# Mutating a minibinder against a histidine phosphatase family protein

The target was a histidine phosphatase family protein from an unclassified Phenylobacterium.

Target sequence: MLILVKHGAPYLAAGTPPSHWTLAAEGREQAERIAGRLMRFSPTAVVSSLEAKAVETAAVLAGAFGVAAERDAGLGEQQNDTGPFTDAAAFQAAVEQMFLRPREVVMGEESADEAHARFSGALDRQVAAHPSQTLVVVTHGRVMSLWASQRFGFAPMPFWRGLKLGAALVVASDADWELIEP

Starting binder: HLVAAFAELLAEILELDEGIALDFLDWLQANFKYMSPEEKEQVEKIFEEYNKRQKEEEDEESSSRRRRRRRRR

Folding the sequences together gives this model.
């Protein structure tokens, strides 16, 4: 069984790179609530992306499940480290265009196809490294939406817009999945 | 020229779903080093106001928890 968790809410620290932002109090509460909801699946492994907010979310989950947390750089968000400053409307439009034109680098440094291939490759490696286990993966909204939309055959933009912080996508099979909110 | 006025940008952020707003704020900080001094100042004010709202929400939750504790028997 595979479970994808979106990281909890970070504390926004001015002058600190976003990759170093830790969880806010609300983010820790989201992680604690989703951990409680996932207990019935008996998770035995936890892995995260390298960003501090994902690492800290994974630490809360791993503590609740009584396991160690691991990290994998391939589980990171769609790479968007360079580019011109935009407003919120332009950001959302860029994300939608990234979904609509998956072969082009519409925003940042990765196309949707490149981000999907990287993320899917990392997931496949982690699943193979944890055979017959219930694996929890702490990651980010755009890559979760790309993976889930392609695997289950739905539009990524509505899924991305509705994906709450701390939400868990529980995957038993290609036909048996559910989204659980914290 | 890509940065809206502070009031307009803050209004856009507050109208977004929380997950989208934080994803956009994460992107703003990732691109901070490429911004003009005016844009940097605007982004810093946005982060300060957003954190302030979270602090106000935390204070309300503390008051609510305190009232619930008083009613326990």
């Amino acid at each position: 069984m595979l479970i994808l968790v979106k990281h909890g809410a970070p504390y926004l620290a001015a002058g600190t790179p976003p990759s170093h932002w830790t969880l806010a109090a609300e983010g820790r509460e989201q992680a604690e609530r989703i951990a409680g909801r996932l207990m019935r699946f008996s998770p035995t492994a936890v892995v995260s992306s390298l960003e501090a907010k994902a690492v800290e979310t994974a630490a809360v989950l791993a503590g609740a499940f009584g396991v160690a947390a691991e990290r994998d750089a391939g589980l990171g968000e769609q790479q968007n480290d360079t580019g011109p400053f935009t407003d919120a409307a332009a950001f959302q439009a860029a994300v939608e265009q990234m979904f609509l034109r998956p072969r082009e680098v519409v925003m940042g440094e990765e196309s949707a196809d490149e981000a999907h291939a990287r993320f899917s490759g990392a997931l496949d490696r982690q699943v193979a490294a944890h055979p017959s286990q219930t694996l929890v993966v702490v990651t980010h909204g755009r890559v979760m939406s790309l993976w889930a939309s392609q695997r289950f055959g739905f539009a990524p933009m509505p899924f991305w817009r509705g994906l709450k912080l701390g939400a868990a996508l529980v995957v038993a099979s290609d036909a048996d999945w559910e989204l659980i909110e914290p | 020229h890509l940065v809206a006025a502070f009031a307009e940008l803050l209004a856009e952020i507050l109208e977004l779903d929380e997950g989208i707003a934080l994803d956009f704020l994460d992107w703003l900080q990732a691109n901070f080093k490429y911004m003009s001094p005016e844009e940097k100042e605007q982004v810093e004010k946005i982060f300060e106001e957003y954190n302030k709202r979270q602090k106000e929400e935390e204070d309300e939750e503390s008051s609510s928890r305190r009232r619930r504790r008083r009613r326990r028997r």

All structures and outcomes here were predicted by computation, and none was measured.

## Trial 1: Glu12Gln/Ile20Val

Binder Glu12 in helix 1 became Gln, and Ile20 in helix 2 became Val. Neither had assignable contacts, as the starting design lacked a reliable pose. The variant scored above the start and became the reference. Gln12 hydrogen-bonded to the backbone of target Ala88, while Val20 rested against target Gln92, Trp160 and Arg161. Either could have helped seat the binder.

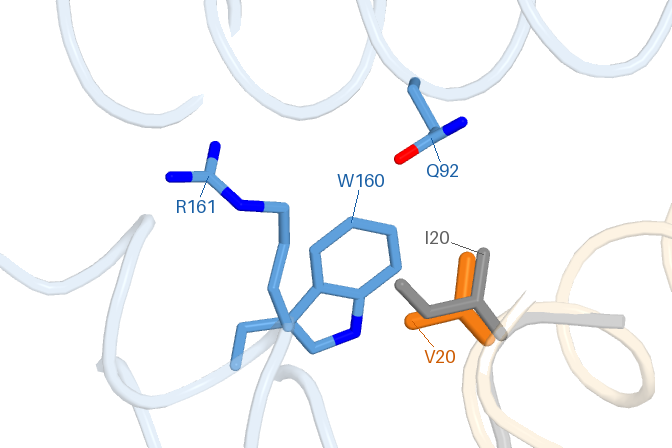
Ile20Val beside target Gln92, Trp160 and Arg161, with the old side chain gray, the new one orange and target residues blue. In every panel, a dashed line is a polar contact in that particular model; the text goes by what most predictions agree on, which may be fewer bonds.

## Trial 2: Asp23Asn/Leu25Val

In helix 2, binder Asp23 formed a salt bridge with target Arg142, hydrogen-bonded to Trp160 and touched Phe91, though near the like-charged Glu77. Binder Leu25 met target Leu12. The pair was predicted to be deleterious and was dropped. No dependable pose emerged, perhaps because neutral Asn could not keep the salt bridge.

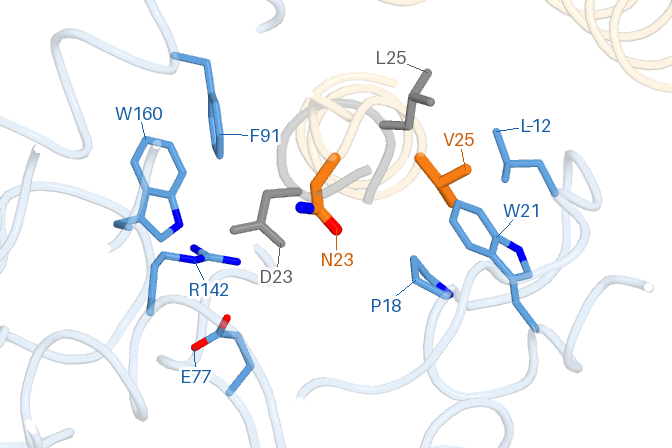
Asp23Asn/Leu25Val overlaid on the earlier pose, with target Leu12, Arg142 and Trp160.

## Trial 3: Tyr34His/Glu58Phe

Binder Tyr34 grazed target Gly83, and Glu58 in helix 3 lay by target Glu26 and Glu29. The modelled interface improved, giving a new reference. His34 made no consistent contact, while Phe58 lay against target Ala25, Glu26 and Glu29. Trading charge repulsion for packing was the likeliest explanation.

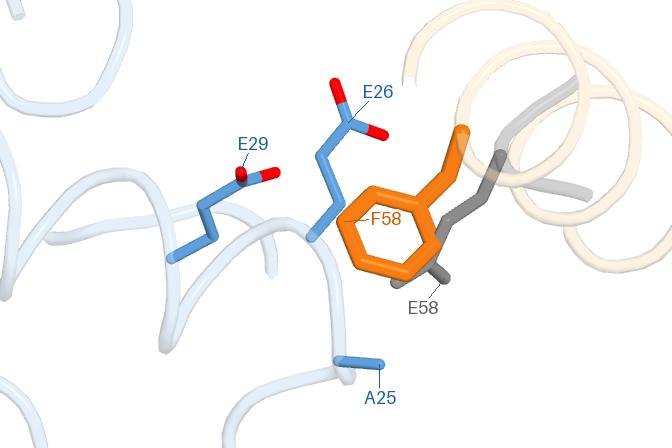
Glu58Phe with target Ala25, Glu26 and Glu29.

## Trial 4: Glu18Asp/Asn31Met/Asn51Ser

Binder Glu18 touched target Leu165 near Glu26. Binder Asn31 and Asn51 hydrogen-bonded to the backbones of target Gly83 and Leu12, respectively. The variant scored below the reference and was set aside. All three replacements made only glancing contacts, and losing both hydrogen bonds probably contributed.

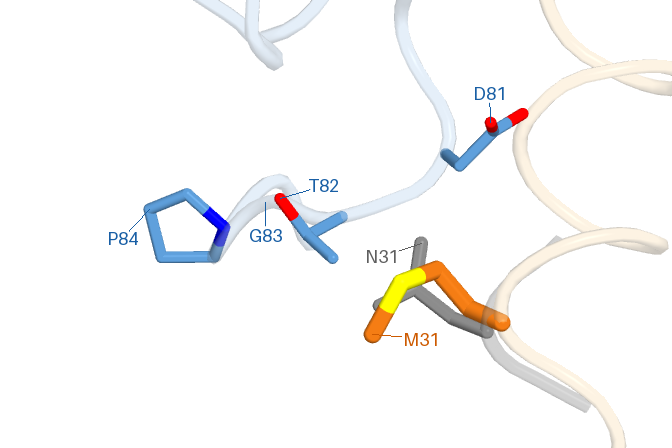
Asn31Met with target Asp81, Thr82 and Gly83.

## Trial 5: Gly19His/Trp27Tyr

In helix 2, binder Gly19 brushed target Lys6 and Leu163, while Trp27 covered the target's Gly83–Thr86 loop and Phe91. The mutations were expected to enhance affinity and were kept. His19 lay along target Arg161–Leu165 and hydrogen-bonded to the Arg161 backbone. Tyr27 retained most of the earlier packing, reached target Asn80 and bonded to the Pro84 backbone. Either new polar anchor might account for the gain.

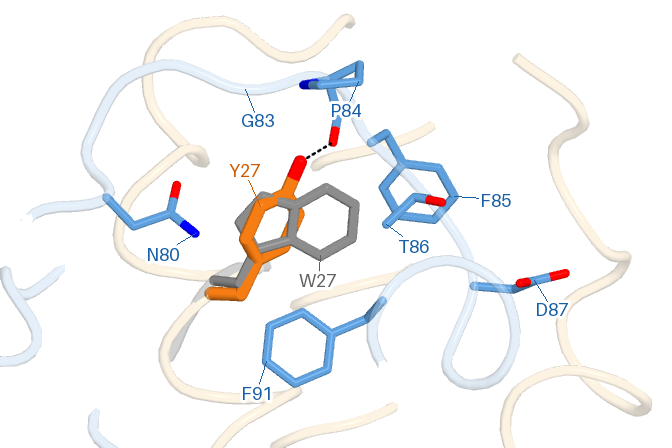
Trp27Tyr with target Asn80, Pro84 and Phe91.

## Trial 6: Glu18Arg/His19Tyr

Binder Glu18 sat near the negative charge of target Glu26, and His19 held the Arg161 backbone. The modelled interface deteriorated sharply, so the reference stood. Arg18 gained a salt bridge with target Glu26, but Tyr19 touched only Lys164 and Leu165 and lacked the hydrogen bond. The new charge pair apparently could not offset a poorer fit.

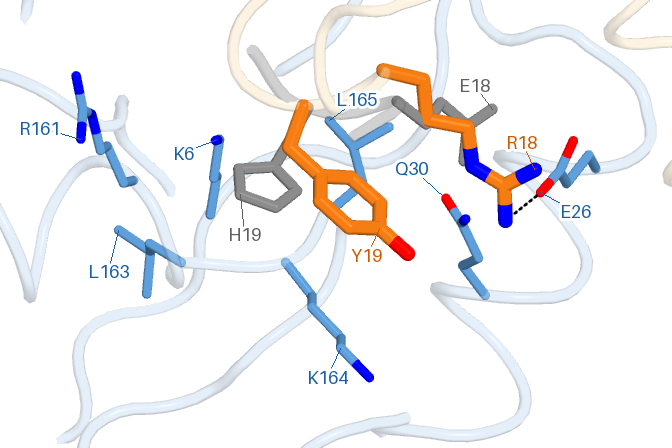
Glu18Arg/His19Tyr with target Glu26, Arg161, Lys164 and Leu165.

## Trial 7: Asn51Leu/Phe58Lys

In helix 3, binder Asn51 touched target Tyr11 and bonded to the Leu12 backbone, while Phe58 covered target Ala25, Glu26 and Glu29. The pair was predicted to be very harmful and was discarded. The binder had no reliable placement. A Leu side chain cannot hydrogen-bond, and any attraction between Lys58 and the glutamates was seemingly insufficient.

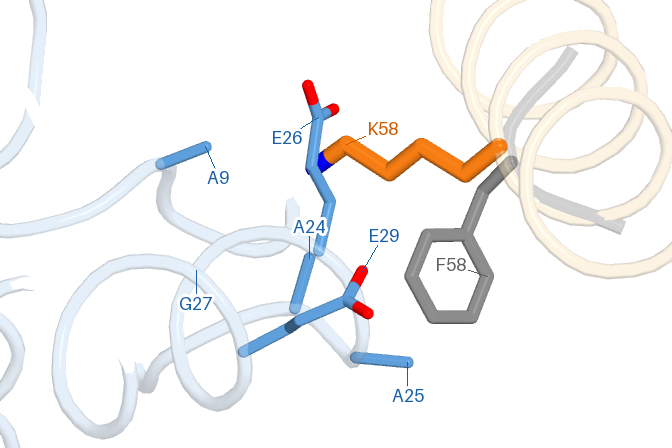
Phe58Lys overlaid on the earlier pose, with target Ala25, Glu26 and Glu29.

## Trial 8: Tyr27Leu/Asn51Tyr

Binder Tyr27 and Asn51 bonded to the backbones of target Pro84 and Leu12, respectively. Replacing both scored far below the reference, which was retained. The pose became uncertain, possibly because Leu lacked the ring and hydroxyl of Tyr27, or because Tyr was too bulky at position 51.

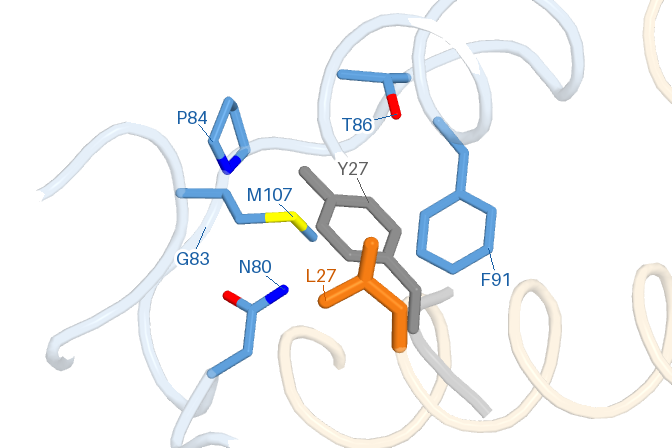
Tyr27Leu with target Asn80, Pro84 and Phe91.

## Trial 9: Glu39Val/Glu44Gln

In helix 3, binder Glu39 leaned on target Phe85, and Glu44 skimmed Ala14. The mutations were expected to reduce affinity greatly and were dropped. Gln44 settled against target Ala14, but Val39 had no lasting contact, and binder Asn31 lost a hydrogen bond to the target Thr82 backbone. These modest shifts did not fully explain so large a fall.

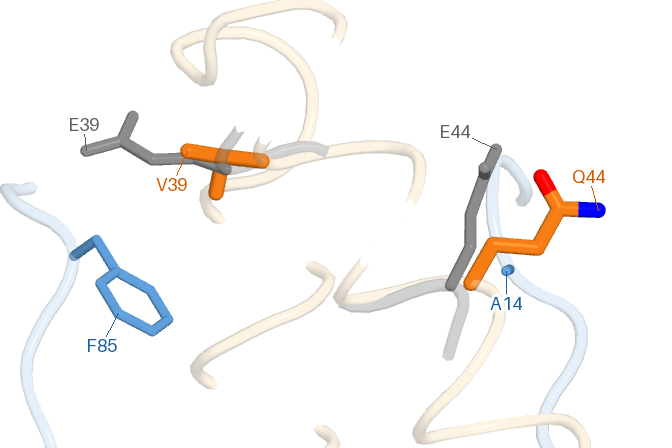
Glu39Val/Glu44Gln with target Ala14 and Phe85.

## Trial 10: Leu16Phe/Asp23Ala

Binder Leu16, in a loop, lightly touched target Ala88 and Gln92, while Asp23 engaged Arg142 and Trp160. The pair was predicted to be strongly deleterious and was not kept. No credible pose remained. Ala could make neither of Asp23's polar interactions, although the larger Phe16 may also have interfered.

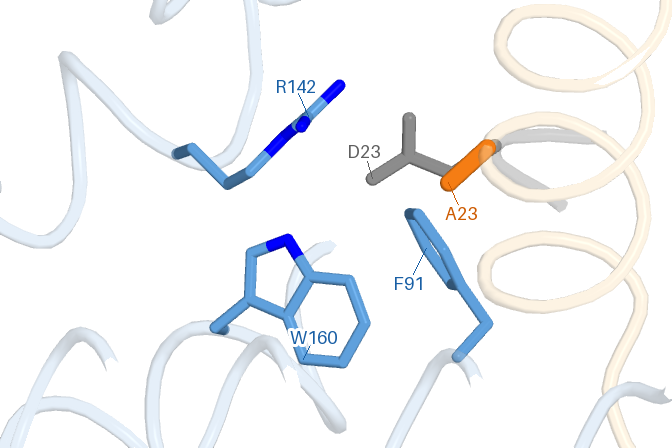
Asp23Ala with target Phe91, Arg142 and Trp160.

## Trial 11: Ala4Leu/Phe47Leu

Near the binder's N-terminus, Ala4 grazed target Asp87, and in helix 3, Phe47 met target Leu12, Ala14 and Trp21. The variant scored above the reference and replaced it. Leu4 had no steady partner, and Leu47 kept the same neighbours. This nonpolar patch evidently needed no aromatic ring, but the contacts left the gain unexplained.

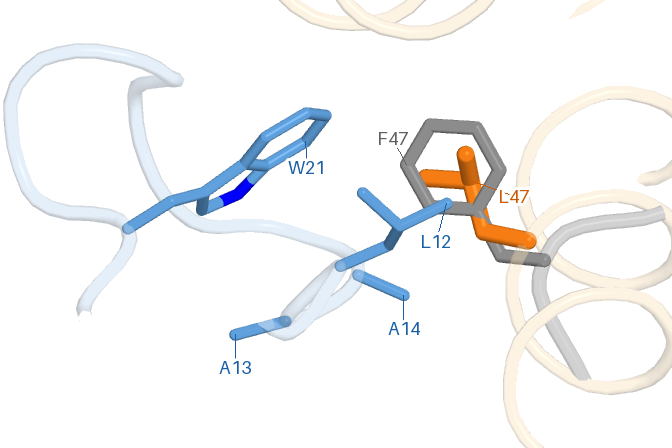
Phe47Leu with target Leu12, Ala14 and Trp21.

## Trial 12: Leu22Tyr/Asp23Asn/Asp26Leu

Along helix 2, binder Leu22 touched target Ala9, Pro10, Leu12 and Leu165, and Asp23 paired with Arg142. Binder Asp26 lay on target Pro18 and Trp21, salt-bridged to Lys53 but close to Glu51. The modelled interface deteriorated severely, and the variant was dropped. Its pose was unresolved, plausibly through lost salt bridges or added bulk.

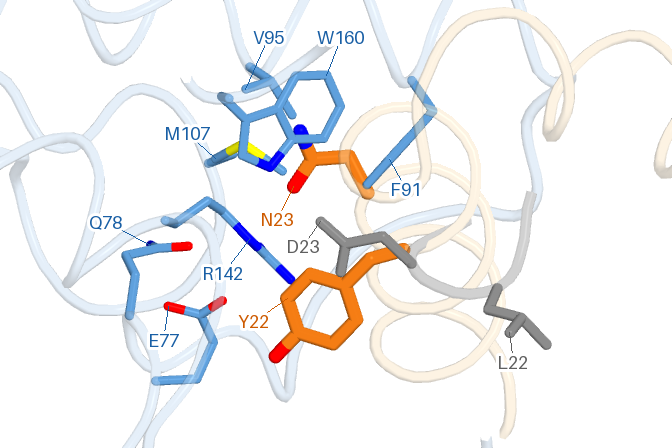
Leu22Tyr/Asp23Asn overlaid on the earlier pose, with target Glu77, Arg142 and Trp160.

## Trial 13: Asp23Ser/Phe24Asn/Met35Ile

Beside the Asp23 salt bridge, binder Phe24 covered target Thr86–Ala88 and Phe91, while Met35, in a loop, touched target Phe85. The variant scored well below the reference, which stayed in place. It could not be positioned reliably. Removing a charge and an aromatic ring together probably stripped the centre of the interface.

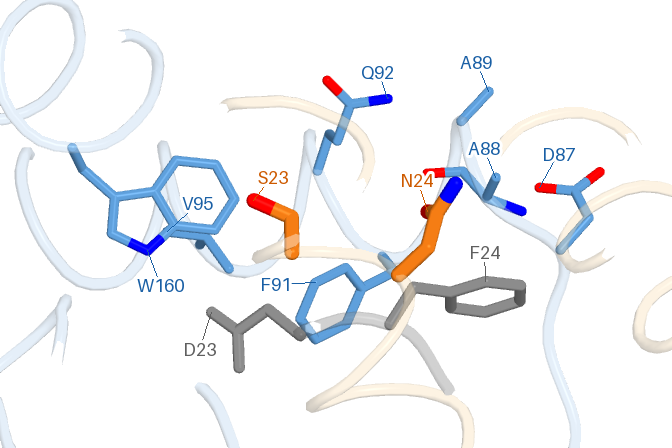
Asp23Ser/Phe24Asn overlaid on the earlier pose, with target Ala88, Phe91 and Trp160.

## Trial 14: Asp26Gly/Leu28Ala

Binder Asp26 contacted target Pro18, Trp21 and Lys53, and Leu28 rested on Phe85. The pair was predicted to be harmful and was set aside. Gly26 and Ala28 scarcely reached the target, and the Lys53 salt bridge was gone. Thinner packing was a likely cause, and Gly may also have loosened helix 2.

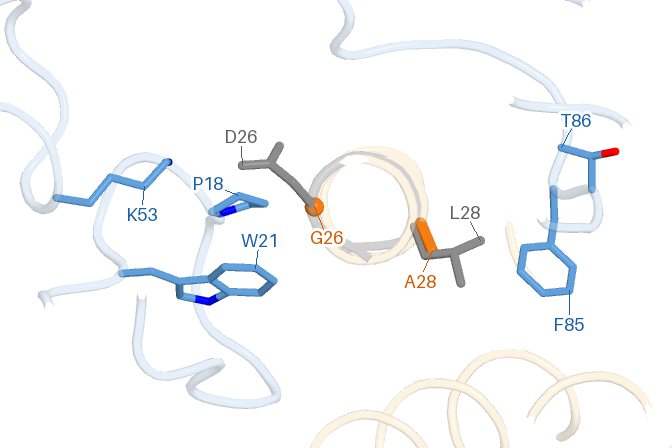
Asp26Gly/Leu28Ala with target Pro18, Trp21, Lys53 and Phe85.

## Trial 15: Asp23Gln/Tyr27Phe

Binder Asp23 held target Arg142 and Trp160, and Tyr27 bonded to the Pro84 backbone. A large loss of affinity was predicted, so neither mutation was kept. No trustworthy pose appeared. Gln lacked the charge and Phe the hydroxyl, and either omission could have been responsible.

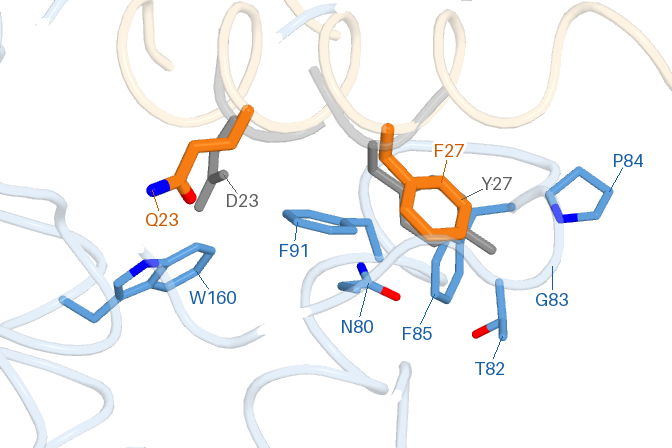
Asp23Gln/Tyr27Phe with target Pro84, Phe91 and Trp160.

## Trial 16: Leu22Glu/Asp26Ser/Glu44Ala

Binder Leu22 lay among target Ala9, Pro10, Leu12 and Leu165, Asp26 sat between Lys53 and Glu51, and Glu44 brushed Ala14. The combination was predicted to be beneficial and became the reference.

Glu22 touched only target Pro10, and Ala44 still brushed Ala14. Ser26 kept the packing on target Pro18 and Trp21, shedding both the salt bridge and the repulsion. Elsewhere, binder Leu2 and Val3 gained contacts with target Phe85 and Thr86, and Gln12 bonded to Asp87. Relief near target Glu51 or these added contacts may have outweighed the losses.

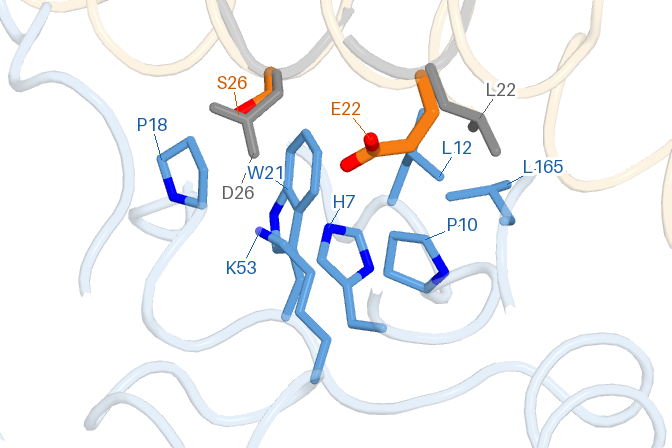
Leu22Glu/Asp26Ser with target Pro10, Pro18, Trp21 and Lys53.

## Trial 17: Asp23Leu/Asn31Asp

Binder Asp23 paired with target Arg142, while Asn31 touched Thr82 and Phe85 and bonded to the Gly83 backbone. The modelled interface deteriorated drastically, leaving the reference unchanged. Again there was no reliable pose. Leu could not form the salt bridge, and Asp31 lacked the amide that may have donated the hydrogen bond.

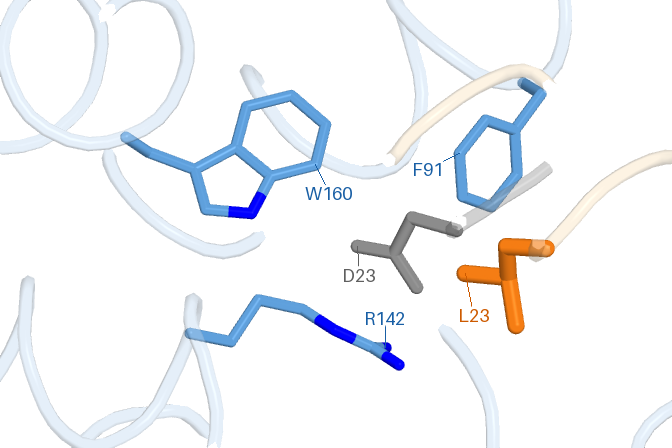
Asp23Leu with target Phe91, Arg142 and Trp160.

## The final design

The best design came from trial 16 and carried the mutations of trials 1, 3, 5, 11 and 16. It scored far above the start, with a confidently predicted interface.

Final binder: HLVLAFAELLAQILELDEHVAEDFLSYLQANFKHMSPEEKEQVAKILEEYNKRQKEEFDEESSSRRRRRRRRR

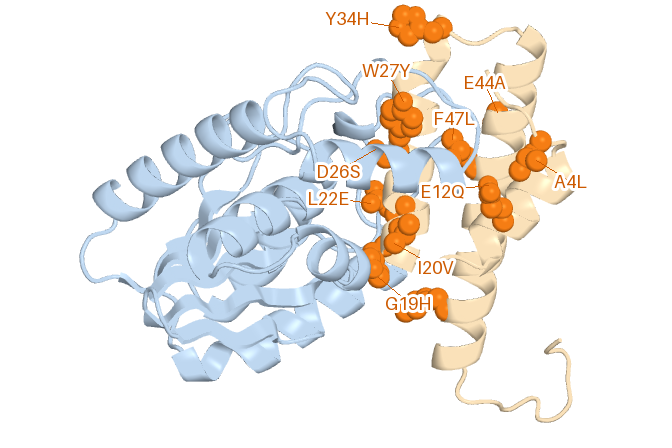
The final complex, with the target pale blue, the binder pale orange and side chains that differ from the start as orange spheres.

## What the predictions favor

Binder helix 2 carried most of the modelled interface. The predictions favor Asp23 facing target Arg142 and Trp160: every variant replacing it lost its pose, although each carried other mutations too. They also favor side chains that hydrogen-bond to the target backbone, namely Gln12 to Ala88, His19 to Arg161, Tyr27 to Pro84, Asn31 to Gly83 and Asn51 to Leu12.

Around these, the favored packing places binder Val20 against target Trp160, Phe24 against Phe91, Leu28 against Phe85, Leu47 against Leu12 and Trp21, and Phe58 beside Glu26 and Glu29. Small, neutral Ser suited position 26, whereas variants with Gly or Leu there scored lower.

The predictions argue against neutralizing Asp23, giving up the backbone hydrogen bonds, shrinking Phe24 or Leu28, or charging position 58. An added salt bridge did not guarantee a gain. Since mutations always came in groups, each single-position preference remains an inference.